The target was phosphorylated carbohydrates phosphatase from Pseudomonadota.

Target sequence: MPAETGGPTGHGEREVSDRWHVDAVLLDMDGTLLDTEKVYFDSLVAALNGCGYTDDVAALCHSMVGLPGPVCEAMLLDRYGAAFPLAEVNRAFIVHRDRMFDAALPLKSGAIELLDGLAAAACPIAIVTSSSRRTTERHLAIAGIRERFDTLLTLDDVTHGKPDPELYLKAAARLGVTPPACVAVEDSNHGVAAAHAAGAITLMVPDMAPPLEETRGKCAAVLPDLHAVLALLRERGAFGC

Starting minibinder sequence: SNKEEELFLLFQIRLPDGVEVWYFLRNGRPTLVVADPEAGISFESFDTPDEVLARVREVLPDYRWEMRDGRDVVFQ

Predicted starting complex, target first:
Amino acid sequence: MPAETGGPTGHGEREVSDRWHVDAVLLDMDGTLLDTEKVYFDSLVAALNGCGYTDDVAALCHSMVGLPGPVCEAMLLDRYGAAFPLAEVNRAFIVHRDRMFDAALPLKSGAIELLDGLAAAACPIAIVTSSSRRTTERHLAIAGIRERFDTLLTLDDVTHGKPDPELYLKAAARLGVTPPACVAVEDSNHGVAAAHAAGAITLMVPDMAPPLEETRGKCAAVLPDLHAVLALLRERGAFGC
Amino acid sequence: SNKEEELFLLFQIRLPDGVEVWYFLRNGRPTLVVADPEAGISFESFDTPDEVLARVREVLPDYRWEMRDGRDVVFQ
Repeated sequence: MPAETGGPTGHGEREVSDRWHVDAVLLDMDGTLLDTEKVYFDSLVAALNGCGYTDDVAALCHSMVGLPGPVCEAMLLDRYGAAFPLAEVNRAFIVHRDRMFDAALPLKSGAIELLDGLAAAACPIAIVTSSSRRTTERHLAIAGIRERFDTLLTLDDVTHGKPDPELYLKAAARLGVTPPACVAVEDSNHGVAAAHAAGAITLMVPDMAPPLEETRGKCAAVLPDLHAVLALLRERGAFGC
Repeated sequence: SNKEEELFLLFQIRLPDGVEVWYFLRNGRPTLVVADPEAGISFESFDTPDEVLARVREVLPDYRWEMRDGRDVVFQ
């Protein structure tokens, strides 16, 4: 159930006081539009198992969901020691990942419907991602949605990644809108922190990590999927209602 | 029982020379990762954010680092 986070209105007009002024929607990629975290998780488990590491691997990989590659590598070295065969595991990971991407790169539930709804409303959109530009281009193309975005804000465009607001601030600037007139859709605690710090109306669709208490306080709503995001945007009059 | 680690990313920066720095809480402990294309990856946990700031200043002295809100280490 979406939460209404506006201050007390005192006047009882539920629809008018709950309307949002939305000039753009800013969309996280991994875990939000694309189910890439599942691919990374399954591929890393398979790579570790294939290299002889089987004890509590799923729990370890779960703790690494959504983290950058170098952090994950550091965690593996910390867990297994300096003799850990990182190069061999990385090669196996890439093989498993690419095989899964060749089979299908799944979209998150409601992704196409949300994008179609935004396009029908002529609502400007942007990708705002912690991934490199190369990875972003590749994954959007494999998923068949690259052409829907003229604006991609990637790690290559900023000095500070999420949870710093820089990505979201630059995305709003590139679209020519102010951050308070943006809705951001995120799946992660650090992504919510970034969007909220930028001043965007922040919606969370949790993927593999639940919202922390602090994160919930930053969200206008926590929703089960992107169908619910589209429904909420319509309810709030975001498309000229 | 399998205990899941709690990780909360607080800070990520990519420096001009290709060095990347991450600061996060690992089970509540300040943790610093520095990935240097030449020197490799370091991974350290500390008791306090001030210790993180001291270490990053030691390892990357060519940059100015400041604490923000008592929790963050930032590039100036």

All complexes were computational models, and the binding outcomes drawn from them were predicted rather than measured.

## Trial 1: Q12R

The mutation Q12R, in the binder's first strand, was predicted to be deleterious relative to the starting design. Gln12 had formed a backbone-to-backbone hydrogen bond with target Gly161. Arginine could in principle make the same bond, so its longer, charged side chain may have been hard to accommodate, but the variant could not be placed reliably enough to check this. The starting sequence remained the working design.

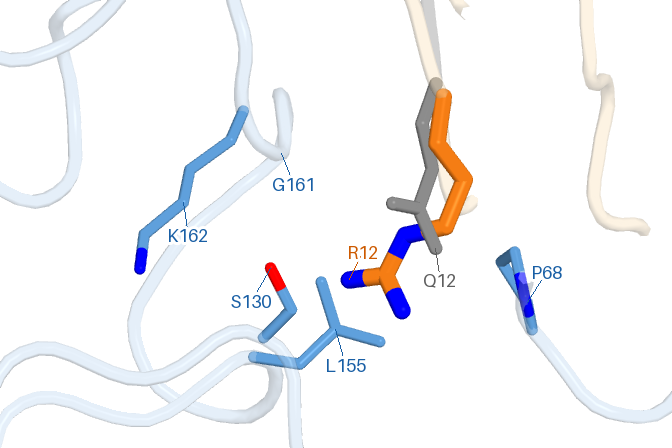
Q12R laid onto the earlier design's pose, with the old side chain in gray, the new one in orange, and target Pro68, Ser130, Leu155, Gly161 and Lys162 in blue. The close-ups each come from a single predicted structure, whose polar contacts are dashed; a bond that most other predictions lack is treated as absent in the text.

## Trial 2: F24L

Predicted affinity decreased with F24L in the second strand. Binder Phe24 had rested against target Val71, whereas the leucine variant yielded no dependable binding geometry. Leucine preserves hydrophobicity but lacks the reach and flat face of the ring, which this contact may have required. The mutation was not kept.

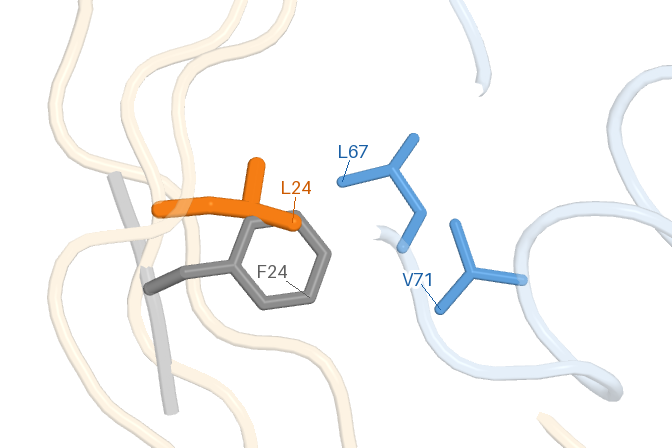
F24L with target Leu67 and Val71.

## Trial 3: W22I

W22I, also in the second strand, was predicted to be strongly beneficial. Binder Ile22 met the same target residues as the tryptophan had: Pro68, Pro70 and Val71. Elsewhere, binder Asn2 gained contact with target Asp56, binder Glu4 hydrogen-bonded to target His62, and binder Leu9 reached target Pro68. Binder Phe8, Ile13 and Val33 lost their respective contacts with target Asn189, Thr159 and Ala74.

One interpretation is that the indole was too bulky for this nonpolar patch, and that a smaller hydrophobic group let the binder settle differently. The variant became the working design.

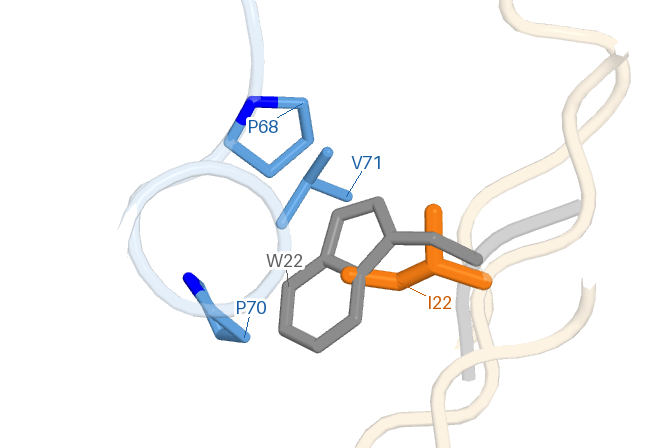
W22I with target Pro68, Pro70 and Val71.

## Trial 4: Q12G

Removing the side chain at binder position 12, through Q12G, was expected to hurt binding severely. In the working design, Gln12 lay against target Pro68 and bonded through its backbone to target Gly161. Glycine held no stable contact, and nearby binder Arg14 lost both its salt bridge to target Asp156 and its backbone hydrogen bond to target Thr159.

Glycine is flexible and forms strands poorly, so it may have loosened this whole stretch of backbone pairing. With the arginine result, this suggested that the side chain mattered even where the hydrogen bond came from the main chain. Gln12 was retained.

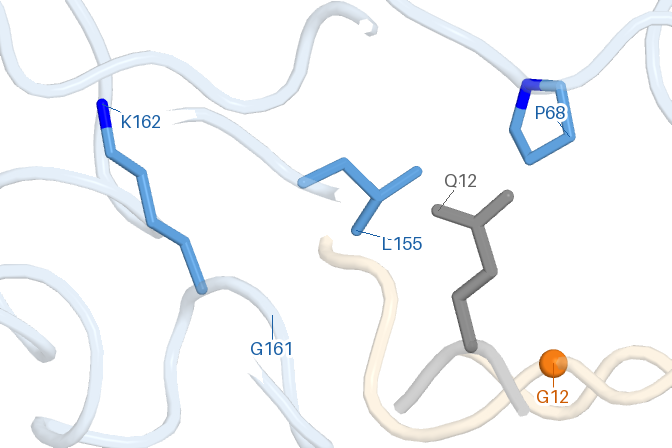
Q12G with target Pro68, Leu155, Gly161 and Lys162.

## Trial 5: E20Q

E20Q in the second strand was predicted to be highly damaging. Binder Glu20 had only grazed target Pro70. The variant adopted a different pose, in which Gln20 made a similarly faint contact with target Ala74. Removing the negative charge may have altered the preferred orientation, but these marginal contacts did not explain so large an effect. The working design kept Glu20.

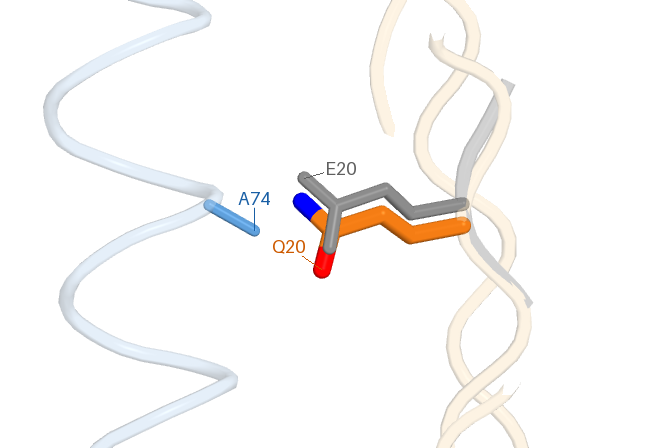
E20Q with target Ala74, showing the old binder laid onto the new pose.

## Trial 6: F43T

In the fourth strand, F43T was predicted to be neutral. Binder Phe43 had leaned on target Ala74 and Asp78, while the smaller threonine only brushed Ala74. Meanwhile binder Val33 regained target Ala74, the backbone of binder Glu5 hydrogen-bonded to target Ser63, and binder Arg14 bonded to the backbone of target Leu155. These gains may have offset the loss of the ring, which appeared dispensable. With no net advantage, the mutation was not carried forward.

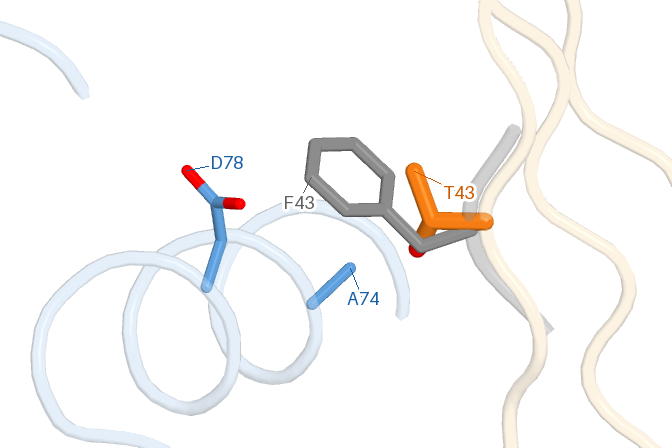
F43T with target Ala74 and Asp78.

## Trial 7: L7I

Predicted affinity increased with L7I in the first strand. Both isomers sat against target Leu67 and Met75, a hydrophobic pair suited to an aliphatic partner. The new contacts arose elsewhere: the backbone of binder Glu5 bonded to target Ser63, and binder Glu20 and Val33 engaged target Pro70 and Ala74, respectively.

Isoleucine branches at the beta carbon and favors extended conformations, so it may have steadied the strand while covering the same patch. L7I joined W22I in the working design.

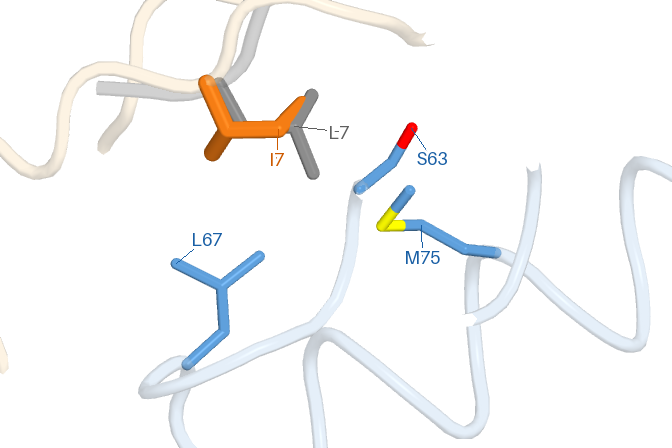
L7I with target Ser63, Leu67 and Met75.

## Trial 8: F8N and L9Y

The adjacent first-strand mutations F8N and L9Y were together predicted to be strongly deleterious. Binder Phe8 had made a hydrophobic contact with target Leu212, which asparagine scarcely reached. Binder Leu9 had nestled among target Pro68, Pro163 and His190, whereas tyrosine found no consistent partner. Binder Leu10 now contacted target Pro68, and binder Glu20 lost its contact with target Pro70.

Tyrosine may have been too large for the space leucine occupied, and asparagine too small and polar to replace a phenyl ring. Their separate effects could not be resolved, and neither was kept.

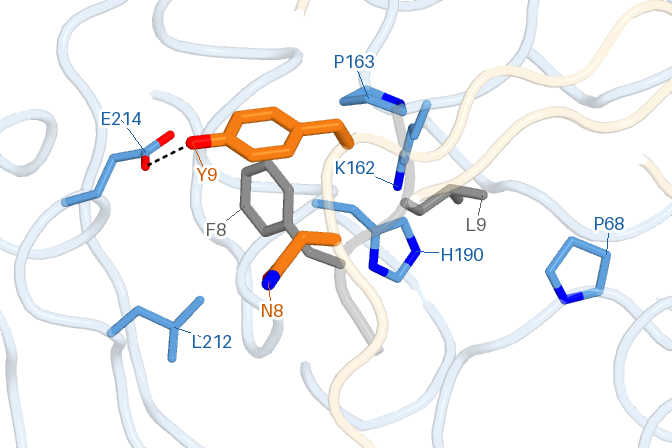
F8N and L9Y with target Pro68, Lys162, Pro163, His190, Leu212 and Glu214.

## Trial 9: I22F and F43L

Combining I22F in the second strand with F43L in the fourth was predicted to be advantageous. Binder Phe22 covered target Pro68, Pro70 and Val71 as isoleucine had, while binder Leu43 kept target Ala74 and Asp78 and added Met75. Binder Phe11 and Ile13 gained contacts with target His160 and Thr159, respectively, and binder Gln12 exchanged its contact with target Pro68 for a hydrogen bond to the backbone of target Lys162. Binder Glu4 and Glu20 lost their respective contacts with target Ala59 and Pro70.

A phenyl ring can lie flat against prolines with less bulk than tryptophan, and leucine plausibly suited the flexible, nonpolar methionine. Neither mutation was tested alone, so the gain belonged to the pair. Both entered the working design.

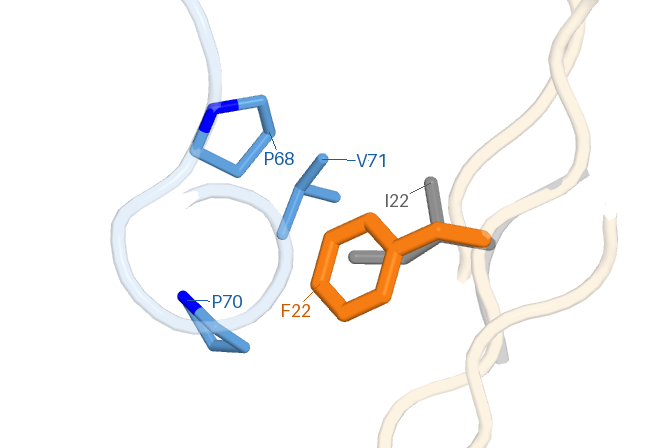
I22F with target Pro68, Pro70 and Val71.

## Trial 10: E4P

E4P, in the binder's N-terminal loop, was predicted to be tolerated, with essentially no change in affinity. Glu4 had both rested against and hydrogen-bonded to target His62. Proline gave up the bond but kept the contact and also reached target Ala59. Added nonpolar contact or a stiffer loop may have compensated for the polar interaction. The working design was left unchanged.

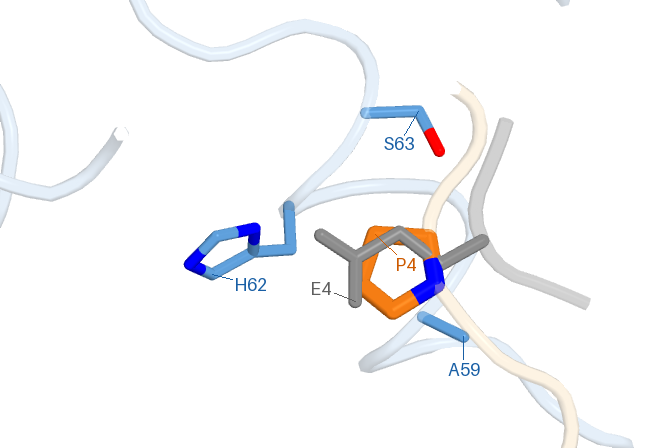
E4P with target Ala59, His62 and Ser63.

## Trial 11: I7A and F8Y

I7A together with F8Y was expected to hurt binding. Where binder Ile7 had sat firmly against target Leu67 and Met75, alanine only skimmed those residues and Ser63. Binder Tyr8 preserved the contacts that phenylalanine made with target Asn189 and Leu212. In the preceding loop, binder Glu4 lost its hold on target His62, and binder Glu5 lost its backbone bond to target Ser63.

The contacts pointed toward lost hydrophobic bulk at position 7, although a cost from the tyrosine hydroxyl could not be excluded. The pair was discarded.

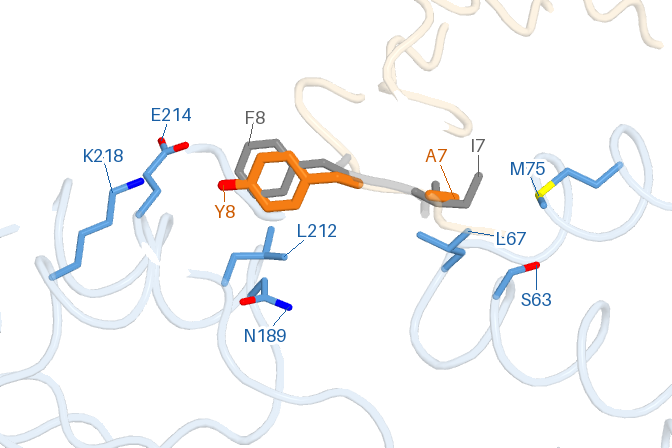
I7A and F8Y with target Ser63, Leu67, Met75, Asn189, Leu212, Glu214 and Lys218.

## Trial 12: K3T and L10Y

Predicted affinity decreased sharply with K3T in the N-terminal loop and L10Y in the first strand. Binder Lys3 had made only glancing contact with target Ala59 and Ser63, and threonine made none that persisted. Binder position 10 remained at the fringe of target Pro163 with either side chain.

The clearer losses were among their neighbors. Binder Glu5 and Gln12 lost their hydrogen bonds to target Ser63 and Lys162, respectively, and binder Phe11 parted from target His160. This suggested an indirect effect on how the binder was seated, which could not be assigned to either mutation. Neither was retained.

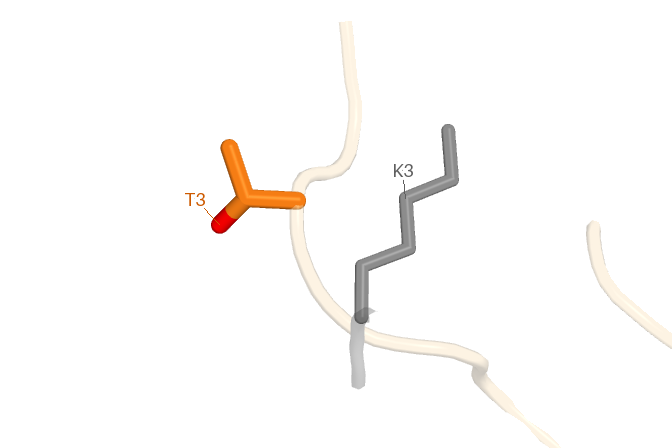
K3T with the old binder laid onto the new pose and no target residue close enough to be drawn.

## Trial 13: E5H and L9N

The pair E5H and L9N was predicted to be severely damaging. Binder Glu5 had bonded through its backbone to target Ser63, and binder Leu9 had contacted target Pro68, Pro163 and His190. Neither replacement engaged the target stably. Binder Phe8 also lost target Leu212, and binder Gln12 lost its bond to the backbone of target Lys162.

Polar asparagine was probably a poor match for a site lined by prolines. Both replacements of Leu9 thus abolished its contacts and accompanied large predicted losses, though each came with a second mutation. The working design kept Glu5 and Leu9.

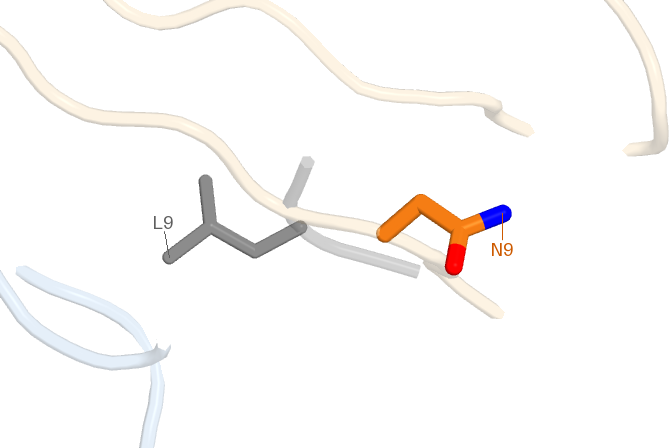
L9N with the old binder laid onto the new pose, where no target residue lay near enough to be drawn.

## Trial 14: I7M and F24V

A variant carrying I7M and F24V was predicted to be deleterious. Binder Met7 kept target Leu67 and Met75 and added Ser63, while binder Val24 still met target Val71. Binder Lys3 gained a salt bridge to target Asp56, but binder Glu4 and Gln12 lost their respective hydrogen bonds to target His62 and Lys162.

The result agreed with F24L in suggesting that smaller aliphatic groups replaced Phe24 poorly, even when the contact survived. Flexible methionine may also have supported the strand less well than isoleucine. Both mutations were dropped.

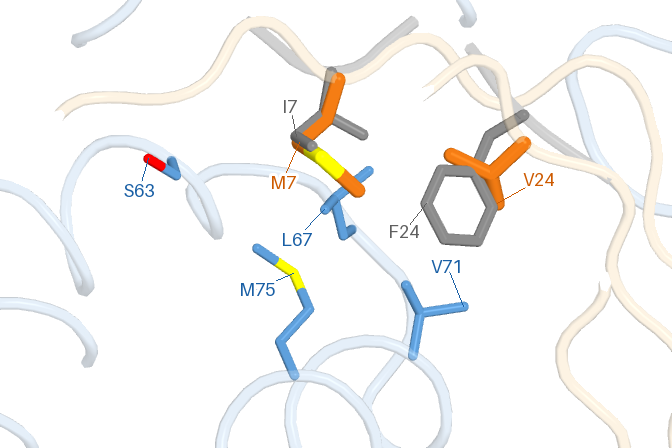
I7M and F24V with target Ser63, Leu67, Val71 and Met75.

## Trial 15: F11S and D72L

F11S in the first strand, combined with D72L in the sixth, was expected to help binding. Binder Phe11 had lain against target His160, whereas serine only brushed target Pro163. Binder Asp72 had no lasting target contact, and leucine touched target His160 lightly. Its neighbors did more: binder Arg71 engaged target Pro163, and binder Val73 engaged target His160. Binder Gln12 regained target Pro68 but lost its bond to target Lys162, and binder Ile13 lost target Thr159.

Removing a bulky ring and a negative charge may have let the sixth strand approach the target loop bearing His160, although the individual contributions were not isolated. Both mutations were carried forward.

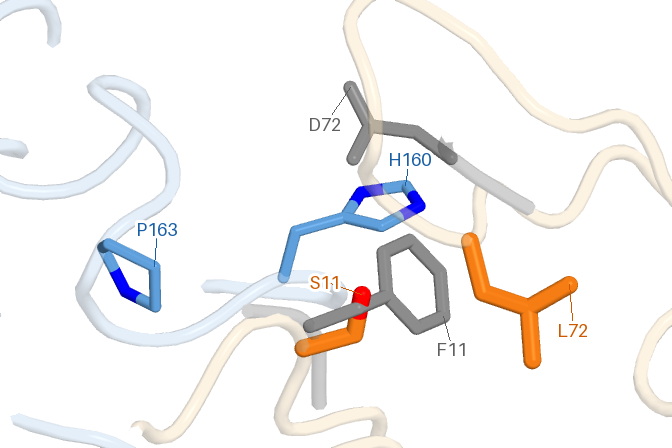
F11S and D72L with target His160 and Pro163.

## Final design and target preferences

The best design in the series carried L7I, F11S, W22F, F43L and D72L, and its predicted affinity was far higher than that of the starting design. Its interface was modeled with confidence.

Final sequence: SNKEEEIFLLSQIRLPDGVEVFYFLRNGRPTLVVADPEAGISLESFDTPDEVLARVREVLPDYRWEMRDGRLVVFQ

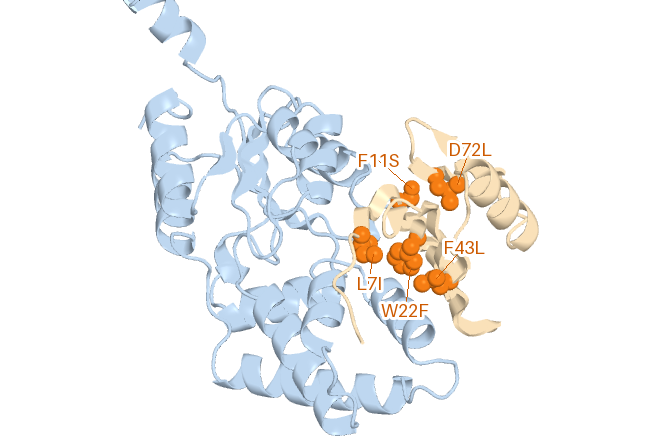
The whole final complex, with the target in pale blue, the binder in pale orange, and the side chains that differ from the start as orange spheres.

The predictions favored well-fitted hydrophobic side chains along the target surface from Leu67 to Met75. Isoleucine was preferred at binder position 7, phenylalanine or isoleucine over tryptophan at 22, and phenylalanine at 24. Binder position 43 was more permissive, ending as a leucine that shared target Ala74 with binder Val33 and Ile41. The better-ranked designs also kept binder Phe8 against target Leu212 and binder Leu9 against target Pro68 and His190, although that evidence came from paired mutations.

Along the target loop from Thr159 to Pro163, the models favored backbone pairing of binder Gln12 with target Gly161 and of binder Arg14 with target Thr159. A small residue at binder position 11 together with leucine at 72 was preferred, with binder Arg71, Val73 and Val74 meeting the same loop. Polar contacts completed the final interface: binder Asn2 bonded to target Asp55, Arg79 and Tyr80, binder Glu4 and Glu5 bonded to target His62 and Ser63, and binder Arg26 formed a salt bridge with target Asp78.

In the binder, the predictions argued against glycine or arginine at position 12, glutamine in place of Glu20, and smaller aliphatic residues at 24. With the lesser certainty of paired mutations, they also disfavored alanine or methionine at 7, tyrosine or asparagine at 9, and K3T with L10Y. That pair and E20Q indicated that residues making little direct contact were not necessarily safe to change.